Redesigning an antibody Fv against Cohaesibacter RimI

The target is the ribosomal protein S18 acetylase RimI from Cohaesibacter, possibly a single domain of it. The site is a largely helical surface near the start of the chain, bordered by loops and strands from farther along.

Target sequence: MSYRLRSATLSDFEALVHLSVLSFSSGLSGAYAPDLIEQSVPFISQVSKPLIQSGQLYVAEADDDLLVGAGGWSRDYHGLPSVAGVGHIRQFVVHPDWMRHGIGRALFDRCLNAAPDIVQFDCQASLSGMSFYHSLGFEAVCEDEVELPNGIIFPTYLMRYCRPADR

Starting Fv: VH: QVQLQQSGAELVRPGTSVKMSCKAAGYTIDVLFMGWIKQRPGHGLEWIGDIYIGTRLTNYNEKFKVKATLTADTSSVTAYMQLSSLTSEDSAIYYCTRGLPNVASYWGQGTLVTVSA VL: DIVMTQSPSSLAMSVGQKVTLSCKSSQSLYNSLTDDDQVAWYQQKPGQSPKMLVYFVDLRHSGVPDRFIGSGSGTDFTLTISSVQAEDLADYFCQQMFRTPTTFGAGTKLELK

The two are predicted to dock like this:
Amino acid sequence: MSYRLRSATLSDFEALVHLSVLSFSSGLSGAYAPDLIEQSVPFISQVSKPLIQSGQLYVAEADDDLLVGAGGWSRDYHGLPSVAGVGHIRQFVVHPDWMRHGIGRALFDRCLNAAPDIVQFDCQASLSGMSFYHSLGFEAVCEDEVELPNGIIFPTYLMRYCRPADR
Amino acid sequence: QVQLQQSGAELVRPGTSVKMSCKAAGYTIDVLFMGWIKQRPGHGLEWIGDIYIGTRLTNYNEKFKVKATLTADTSSVTAYMQLSSLTSEDSAIYYCTRGLPNVASYWGQGTLVTVSA
Amino acid sequence: DIVMTQSPSSLAMSVGQKVTLSCKSSQSLYNSLTDDDQVAWYQQKPGQSPKMLVYFVDLRHSGVPDRFIGSGSGTDFTLTISSVQAEDLADYFCQQMFRTPTTFGAGTKLELK
Repeated sequence: MSYRLRSATLSDFEALVHLSVLSFSSGLSGAYAPDLIEQSVPFISQVSKPLIQSGQLYVAEADDDLLVGAGGWSRDYHGLPSVAGVGHIRQFVVHPDWMRHGIGRALFDRCLNAAPDIVQFDCQASLSGMSFYHSLGFEAVCEDEVELPNGIIFPTYLMRYCRPADR
Repeated sequence: QVQLQQSGAELVRPGTSVKMSCKAAGYTIDVLFMGWIKQRPGHGLEWIGDIYIGTRLTNYNEKFKVKATLTADTSSVTAYMQLSSLTSEDSAIYYCTRGLPNVASYWGQGTLVTVSA
Repeated sequence: DIVMTQSPSSLAMSVGQKVTLSCKSSQSLYNSLTDDDQVAWYQQKPGQSPKMLVYFVDLRHSGVPDRFIGSGSGTDFTLTISSVQAEDLADYFCQQMFRTPTTFGAGTKLELK
């Protein structure tokens, strides 16, 4: 099965939310309690309209216009001031039936190619997503968490990728 | 084209239960949040809860958690709502909705429930 | 629960005029996870089900005419109809999409002169 990458547009908004719900609903089990998953998925699956509008959210699209992956990056994070050379990995998800097709790596490579001035990428990884980010060359930094709009605390791990030094 | 087809009007007695249905026709996406909203004259719109059809995960307004029970049949893409211990306060139009979490992108035609002695 | 307060409760306008409907929330609706505010607007014509017009403040739903313009932030949100048409006779509701339970305003009734 083949797929291609493109920038997301606002017309993708509903499909991106559905993809995120599908990805998190199946991917978080084993790492999080079922009640926490149920309470968290409606919020962690929401998609940033500003990220789409920036052109920095990418999608993997299969035949018949099915979205099978998404992921992007930004210079800012949750209203905090940007730091020169530091970027943030945002909203990475892969369709459960399309895992191990290289989609996550292709999306991350797209982020790297789009942002040559970024030398360090930080990610608030789900606990279940840590092995994926390790495979891309991210290293674990510290335990972290996200407070969701319903007041629930969702445990994460801060992970960091540094570009290789010039050779 | 999204169509939500709700079951017909119900005339029921106090203290009984009623179960209504909402079928999503014309969908090509299997992953849906389907919600339920109550509308009474003079009381506006009240969200009851929603259900994620694929996994049957539910999310309730605490006000309705004892009153309403949400279930679904994934294969037929049909959501159900059962209202229990009916009183005159339960007389309303009940809409099913489909969309994003907390978002009612599409609405069914409504099911009128009348609770009368 | 977050209270959504709409004003005015009713409004009469002529075809072609600009209409601005107000919706105020009892607390901020800003969602830092998505960097946006969590508001939707609905139209309900007499005898019909509600229809979504706008969500995430200003994103028009499929098929909604571009005369319907959402705006606002924090606790103050508006729906503007830039040039009212005869078919816009309806009740208009705002909704906060931010916290469970999601809640609606009491509505604004738009009448044409």

Every structure here is a prediction and every verdict on binding is drawn from those predictions, with nothing measured. Numbering runs sequentially along each chain, not by an antibody scheme. Binder residues carry a VH or VL label, and unlabelled residues are the target's. Each step makes replacements in the incumbent, the best design so far, and is judged against it.

The first step combines VL Asp35Lys and VL Leu59Gly. The aspartate, in CDR-L1, forms a salt bridge with Arg90, and the leucine, in CDR-L2, rests on Leu10 and Phe13. The result is a far poorer predicted binder, and no reliable pose emerges. Lysine may be repelled by Arg90, and glycine has no side chain to cover a hydrophobic patch, but the two effects cannot be separated.

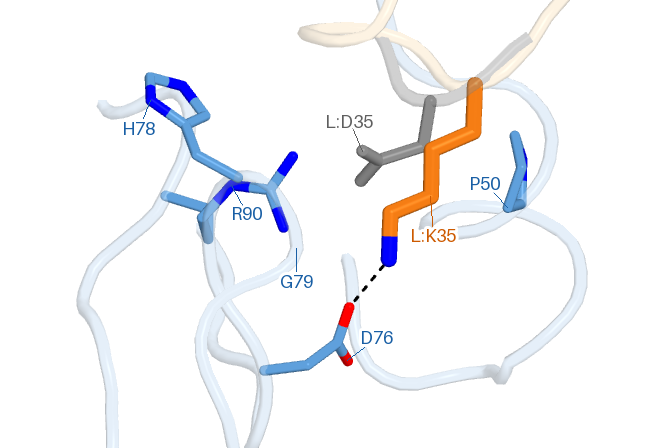
VL Asp35Lys near Pro50, Asp76, His78 and Arg90, with the old side chain gray, the new one orange and target residues blue. Throughout, dashed lines are the polar contacts of just the one model drawn; the text follows the consensus of the predictions, so the two can differ.

Next is VH Leu100His, in CDR-H3, where the leucine lies against Phe13, Glu14 and Val17. Predicted binding is essentially unchanged, so the incumbent stays. Histidine keeps Glu14 and Val17 but lets go of Phe13, while VL Phe56 gains packing on Lys49. This partly polar spot seems to accept either residue.

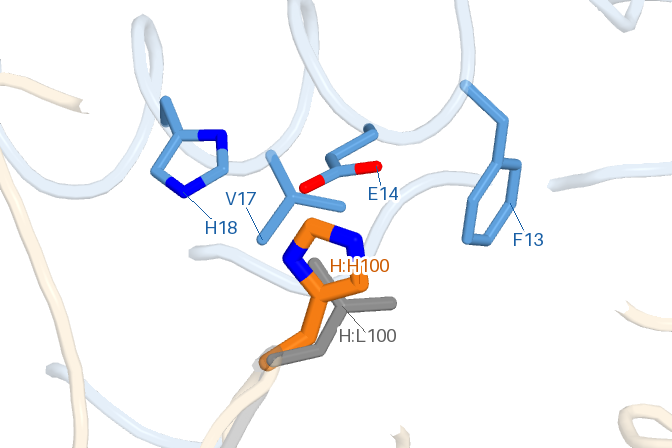
VH Leu100His beside Phe13, Glu14, Val17 and His18.

VH Leu32Phe is then paired with VL Asp36Val. The CDR-H1 leucine has no stable target contact, and the CDR-L1 aspartate only grazes Val47, Lys49 and Pro50. This is a much poorer predicted binder, with no trustworthy pose. Such light contacts do not explain the drop, though either replacement might disturb its loop.

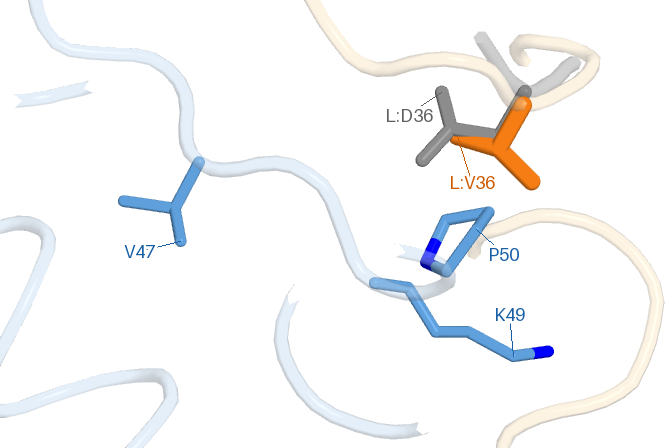
VL Asp36Val with Val47, Lys49 and Pro50.

VL Leu59Trp puts a large aromatic in place of the leucine on Leu10 and Phe13. It comes out level as a predicted binder and is not kept. Tryptophan holds both contacts and reaches Lys49, but VH Thr58 loses its backbone hydrogen bond to Glu38 and VL Thr34 slips off Val47. The gains and losses may cancel.

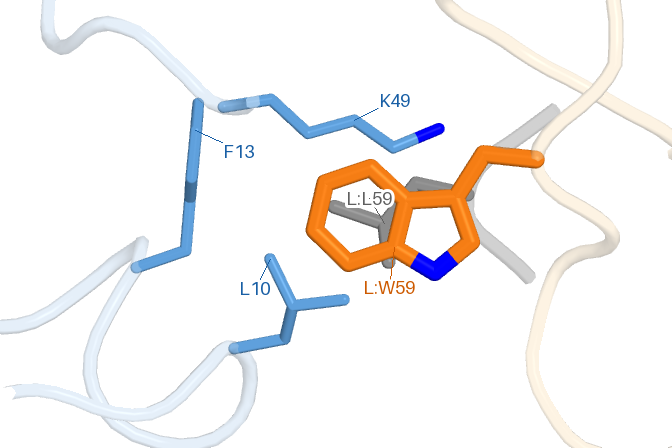
VL Leu59Trp against Leu10, Phe13 and Lys49.

The following step makes VH Thr58Val and VH Pro101Gly. The CDR-H2 threonine has that backbone bond to Glu38, and the CDR-H3 proline sits on Pro42. The variant is neither a better nor a poorer predicted binder, and the incumbent stands. Neither new residue makes firm contact, and the pose shifts. VH Tyr52 moves from Val21 to Glu38 and Gln39, VH Leu32 finds Pro42, VH Leu57 leaves Glu38, and VH Arg98 loses its salt bridge to Glu14. The rearrangement apparently makes up for the losses.

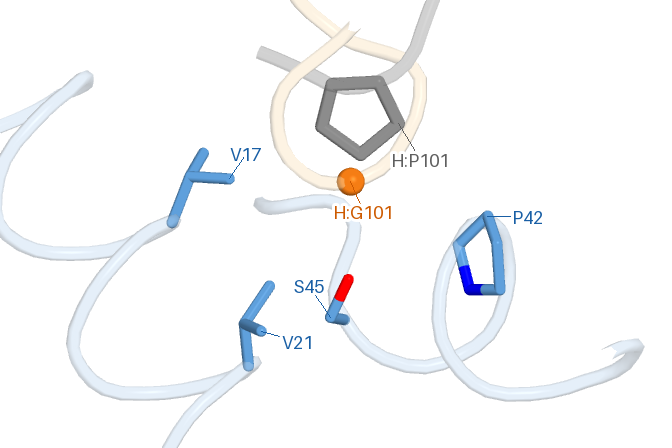
VH Pro101Gly among Val17, Val21, Pro42 and Ser45.

VH Phe33Asp and VH Tyr52Gln go in together. Both original rings, in CDR-H1 and CDR-H2, cover Val21, and the phenylalanine also meets Pro42. The pair gives a poorer predicted binder. The aspartate makes no lasting contact, the glutamine merely brushes Ser25, and the VH Arg98 salt bridge disappears. New hydrogen bonds to Gln46 and Glu14, and VH Pro101 settling on Val21, do not compensate, probably because polar side chains are poor cover for this hydrophobic patch.

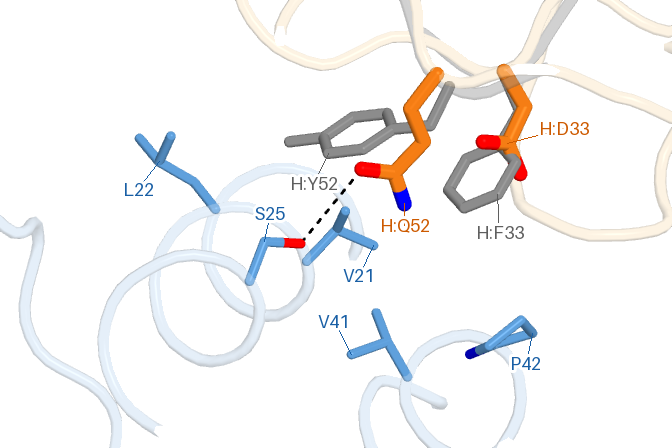
VH Tyr52Gln and VH Phe33Asp around Val21, Leu22, Ser25, Val41 and Pro42.

Then come VL Leu33Ile and VL Leu59Ile, replacing the CDR-L1 leucine on Val146 and the leucine on Leu10 and Phe13. The design is a far poorer predicted binder. VL Ile33 still meets Val146, but VL Ile59 packs only on Lys49, and VL Arg99 gains a salt bridge to Glu147. Isoleucine branches closer to the backbone and may fit one or both sites badly, although the contacts hardly account for so large a fall.

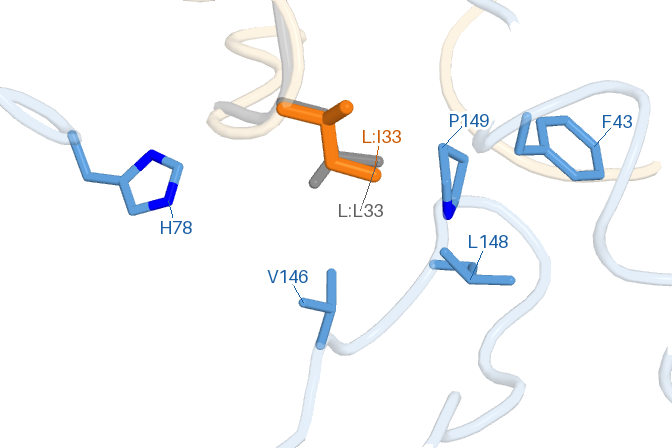
VL Leu33Ile near Phe43, His78, Val146, Leu148 and Pro149.

VH Leu57Met comes with VL Thr100Phe. The CDR-H2 leucine leans on Glu38, while the CDR-L3 threonine hardly reaches Phe43. This makes a better predicted binder, and both replacements carry forward. Methionine stays on Glu38. The phenylalanine packs against Pro42 and Phe43 and makes a backbone hydrogen bond to Asn150, while VL Arg99 gives up its hold on Pro149. A ring on that nonpolar surface is a plausible cause, though neither replacement is tested alone.

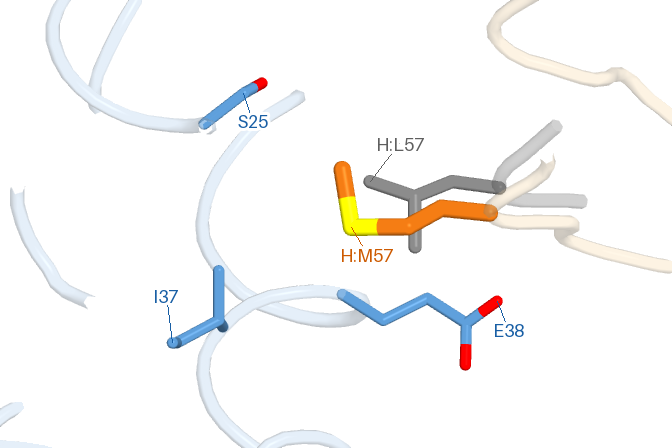
VH Leu57Met beside Ser25, Ile37 and Glu38.

The next pair is VH Asn59Asp in CDR-H2 and VH Tyr106Asn in CDR-H3, whose original residues skim Glu38 and Glu14 respectively. A poorer predicted binder results. The aspartate lies loosely by Glu38 and Pro42, and the asparagine has no regular contact. VL Phe100 loses Pro42 and its bond to Asn150, though VL Arg99 regains Pro149. Placing a negative charge beside Glu38 may contribute.

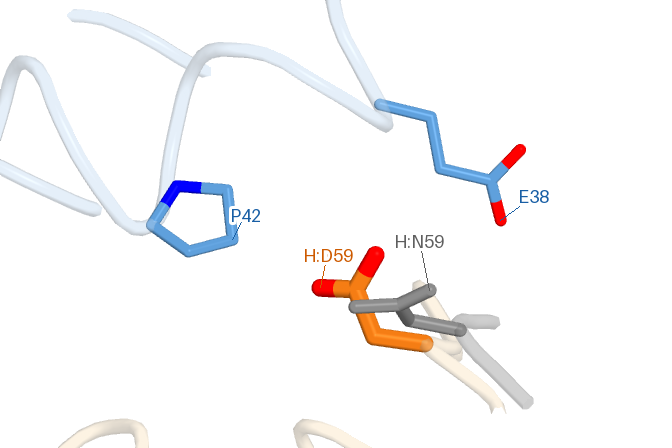
VH Asn59Asp with Glu38 and Pro42.

In CDR-L3, VL Phe98Tyr and VL Arg99Gln replace residues that rest on Pro149 and Asn150 respectively. The outcome is a better predicted binder, which becomes the incumbent. Tyrosine keeps the ring on Pro149, and glutamine only grazes Phe43, Pro149 and Asn150. No added contact explains the gain.

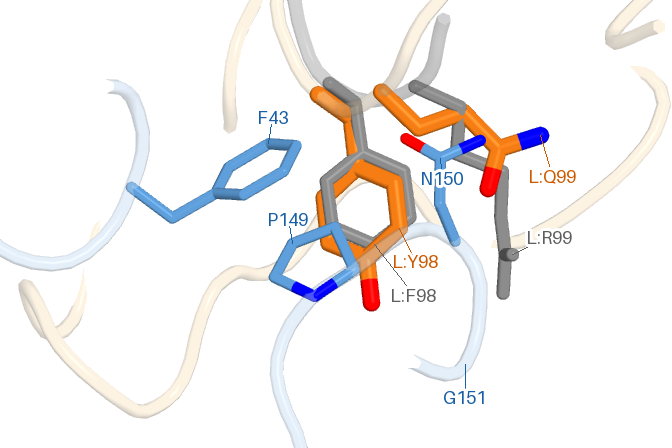
VL Phe98Tyr and VL Arg99Gln near Phe43, Pro149, Asn150 and Gly151.

VH Phe33Tyr adds a hydroxyl to a ring that now packs on Val21. As a predicted binder it ties with the incumbent, so phenylalanine stays. Tyrosine covers Val21 too, suggesting that the ring is what counts. Elsewhere, VL Asp35 comes close to the like-charged Asp76.

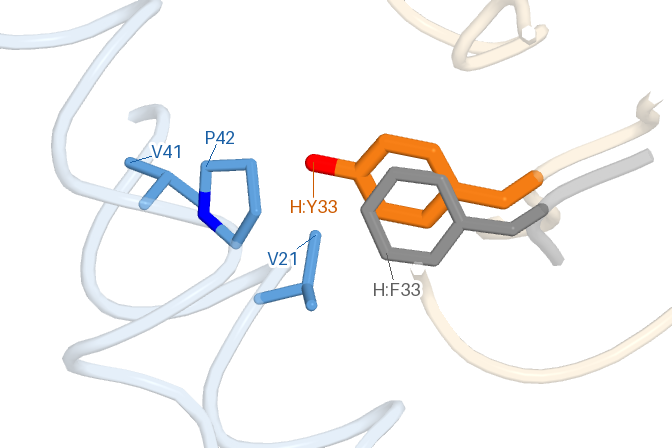
VH Phe33Tyr by Val21, Val41 and Pro42.

VH Ser105Leu changes a CDR-H3 serine that makes no consistent target contact. This single replacement yields a better predicted binder and is kept. Leucine reaches Glu14, while VL Leu59 comes off Lys49. The longer side chain probably fills an empty space against the nonpolar stem of the glutamate.

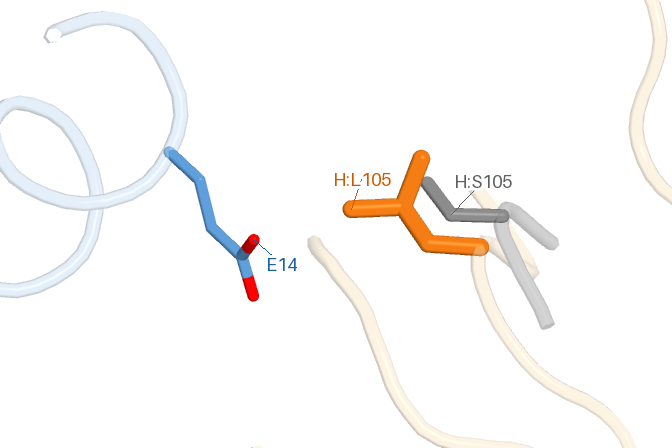
VH Ser105Leu next to Glu14.

VH Thr55Phe and VH Asn102Phe follow. The CDR-H2 threonine just brushes Ser25, and the CDR-H3 asparagine has no settled contact. Together they make a better predicted binder, and both are retained. VH Phe55 spreads over Leu22, Ser25 and Ser26, and VH Phe102 lies on Pro42 and Phe43. VH Val31 leaves Leu22, and VL Leu59 picks up Phe13 again. Both rings plausibly help by burying more helix surface.

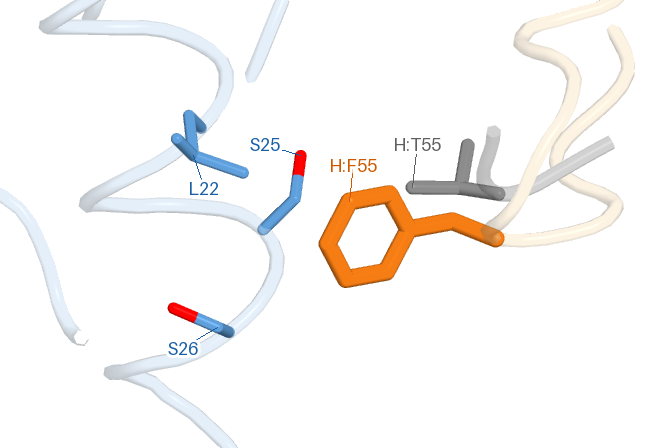
VH Thr55Phe over Leu22, Ser25 and Ser26.

The next step makes VH Phe102Asp, at the ring on Pro42 and Phe43, and VL Ser32His, at a CDR-L1 residue whose backbone hydrogen-bonds to His78. The variant is a poorer predicted binder. Histidine preserves the backbone bond, whereas aspartate loses steady contact with the target. That points to the missing ring as the likelier cause, without proving it.

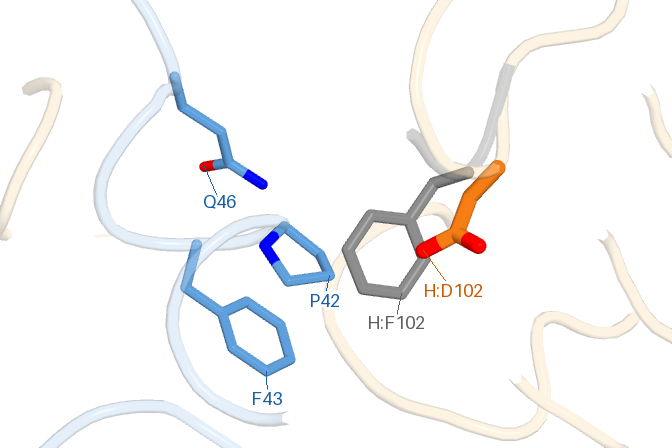
VH Phe102Asp near Pro42, Phe43 and Gln46.

VH Val31Asn, VL Asp35Gly and VL Met97Ile arrive together. The CDR-H1 valine lightly touches His18, the aspartate pairs with Arg90, and the CDR-L3 methionine grazes Gln46. The combination is a better predicted binder and takes over as incumbent. Asparagine packs on His18, glycine just brushes Pro50, and isoleucine remains marginal at Gln46. VL Leu33 gains His78, VL Gln38 hydrogen-bonds to Gln46, and VL Leu59 returns to Lys49. Meanwhile VH Arg98 and VH Leu100 release Glu14, and VL Thr34 leaves Val47. The Arg90 salt bridge is evidently dispensable here. Glycine may let its loop settle and remove a charge near Asp76, but the credit cannot be divided.

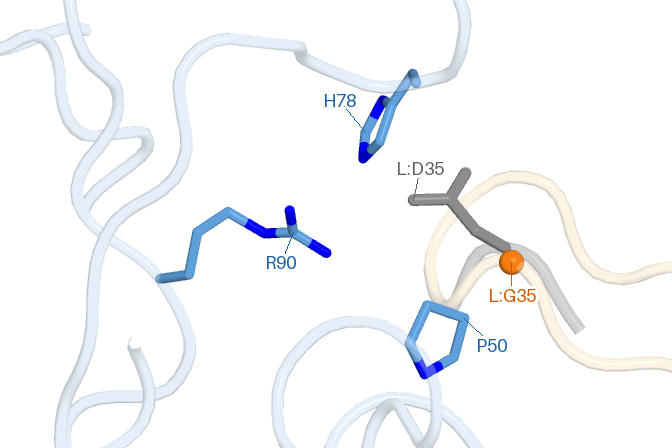
VL Asp35Gly with Pro50, His78 and Arg90.

VH Asn31His and VL Asp36Gln replace the asparagine on His18 and an aspartate that now packs on Lys49 and hydrogen-bonds to its backbone. Predicted binding holds about steady, and the incumbent remains. Histidine moves to Leu22, while glutamine keeps the Lys49 contacts and adds a bond to the Val47 backbone. The VH Arg98 salt bridge returns and VL Gln99 packs on Asn150, with no net benefit. At VL 36, hydrogen bonding may matter more than charge.

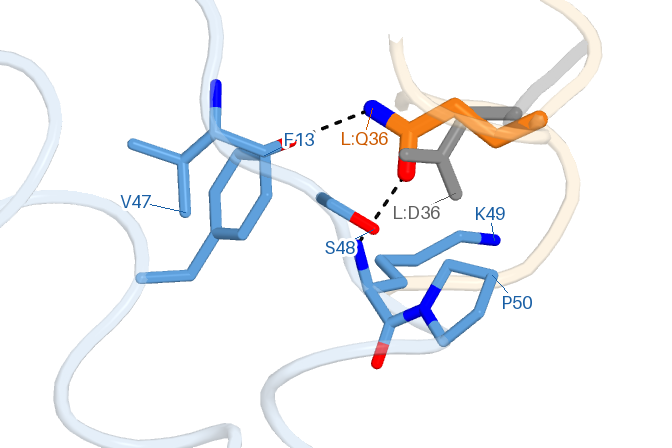
VL Asp36Gln beside Phe13, Val47, Ser48, Lys49 and Pro50.

VL Gly35Ser is combined with VL Leu59Thr. The glycine barely meets Pro50, and the leucine packs on Phe13 and Lys49. This is a poorer predicted binder and is set aside. Serine still only skims Pro50, and threonine trades its packing for a hydrogen bond to Lys49. VL Asp36 loses Lys49 and VL Gln38 loses Gln46, though VL Gln99 gains Asn150. Less cover on Phe13, a less flexible CDR-L1, or both could be responsible.

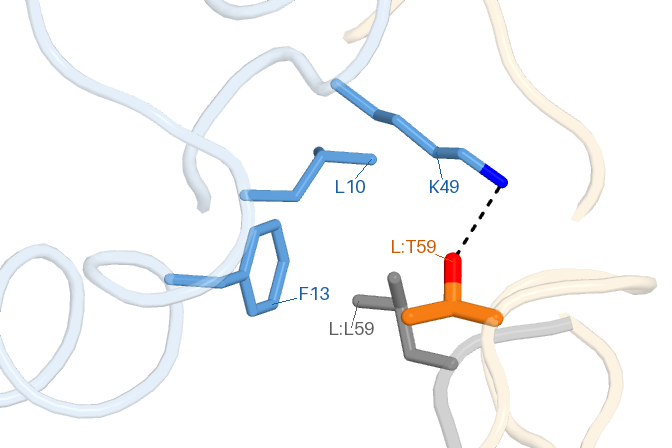
VL Leu59Thr near Leu10, Phe13 and Lys49.

The best design is therefore the incumbent established by VH Val31Asn, VL Asp35Gly and VL Met97Ile. It also carries VH Thr55Phe, VH Leu57Met, VH Asn102Phe, VH Ser105Leu, VL Phe98Tyr, VL Arg99Gln and VL Thr100Phe. It is a far better predicted binder than the start, with a confidently modelled interface.

Final Fv: VH: QVQLQQSGAELVRPGTSVKMSCKAAGYTIDNLFMGWIKQRPGHGLEWIGDIYIGFRMTNYNEKFKVKATLTADTSSVTAYMQLSSLTSEDSAIYYCTRGLPFVALYWGQGTLVTVSA VL: DIVMTQSPSSLAMSVGQKVTLSCKSSQSLYNSLTGDDQVAWYQQKPGQSPKMLVYFVDLRHSGVPDRFIGSGSGTDFTLTISSVQAEDLADYFCQQIYQFPTTFGAGTKLELK

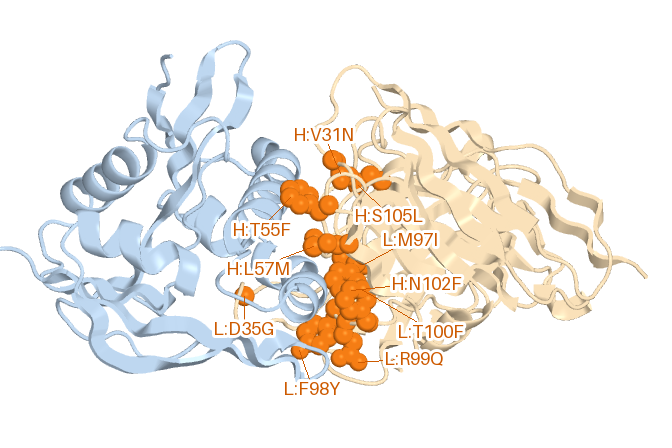
The whole final complex, with the target pale blue, the binder pale orange and side chains that differ from the start as orange spheres.

For this target, the predictions favor broad aromatic and hydrophobic cover. That means rings at VH 33 and VH 52 over Val21, at VH 55 over Leu22 to Ser26, at VH 102 and VL 100 over Pro42 and Phe43, and at VL 98 on Pro149. They favor leucine at VH 105 against Glu14, and leucine or tryptophan at VL 59, alongside VL Tyr55 and VL Phe56 on Phe13. The preferred model also keeps hydrogen bonds from CDR-L1 to Gln46, Ser48 and Lys49, hydrogen bonds from CDR-H2 to Glu38, and a salt bridge from VL Asp58 to Lys49.

The predictions disfavor swapping rings for small polar or acidic residues, adding an acid beside Glu38, lysine at VL 35, and glycine, isoleucine or threonine at VL 59. All of these warnings come from paired replacements, so each is tentative. Neither the Arg90 nor the Glu14 salt bridge appears necessary, and extra contacts alone do not guarantee a better predicted binder.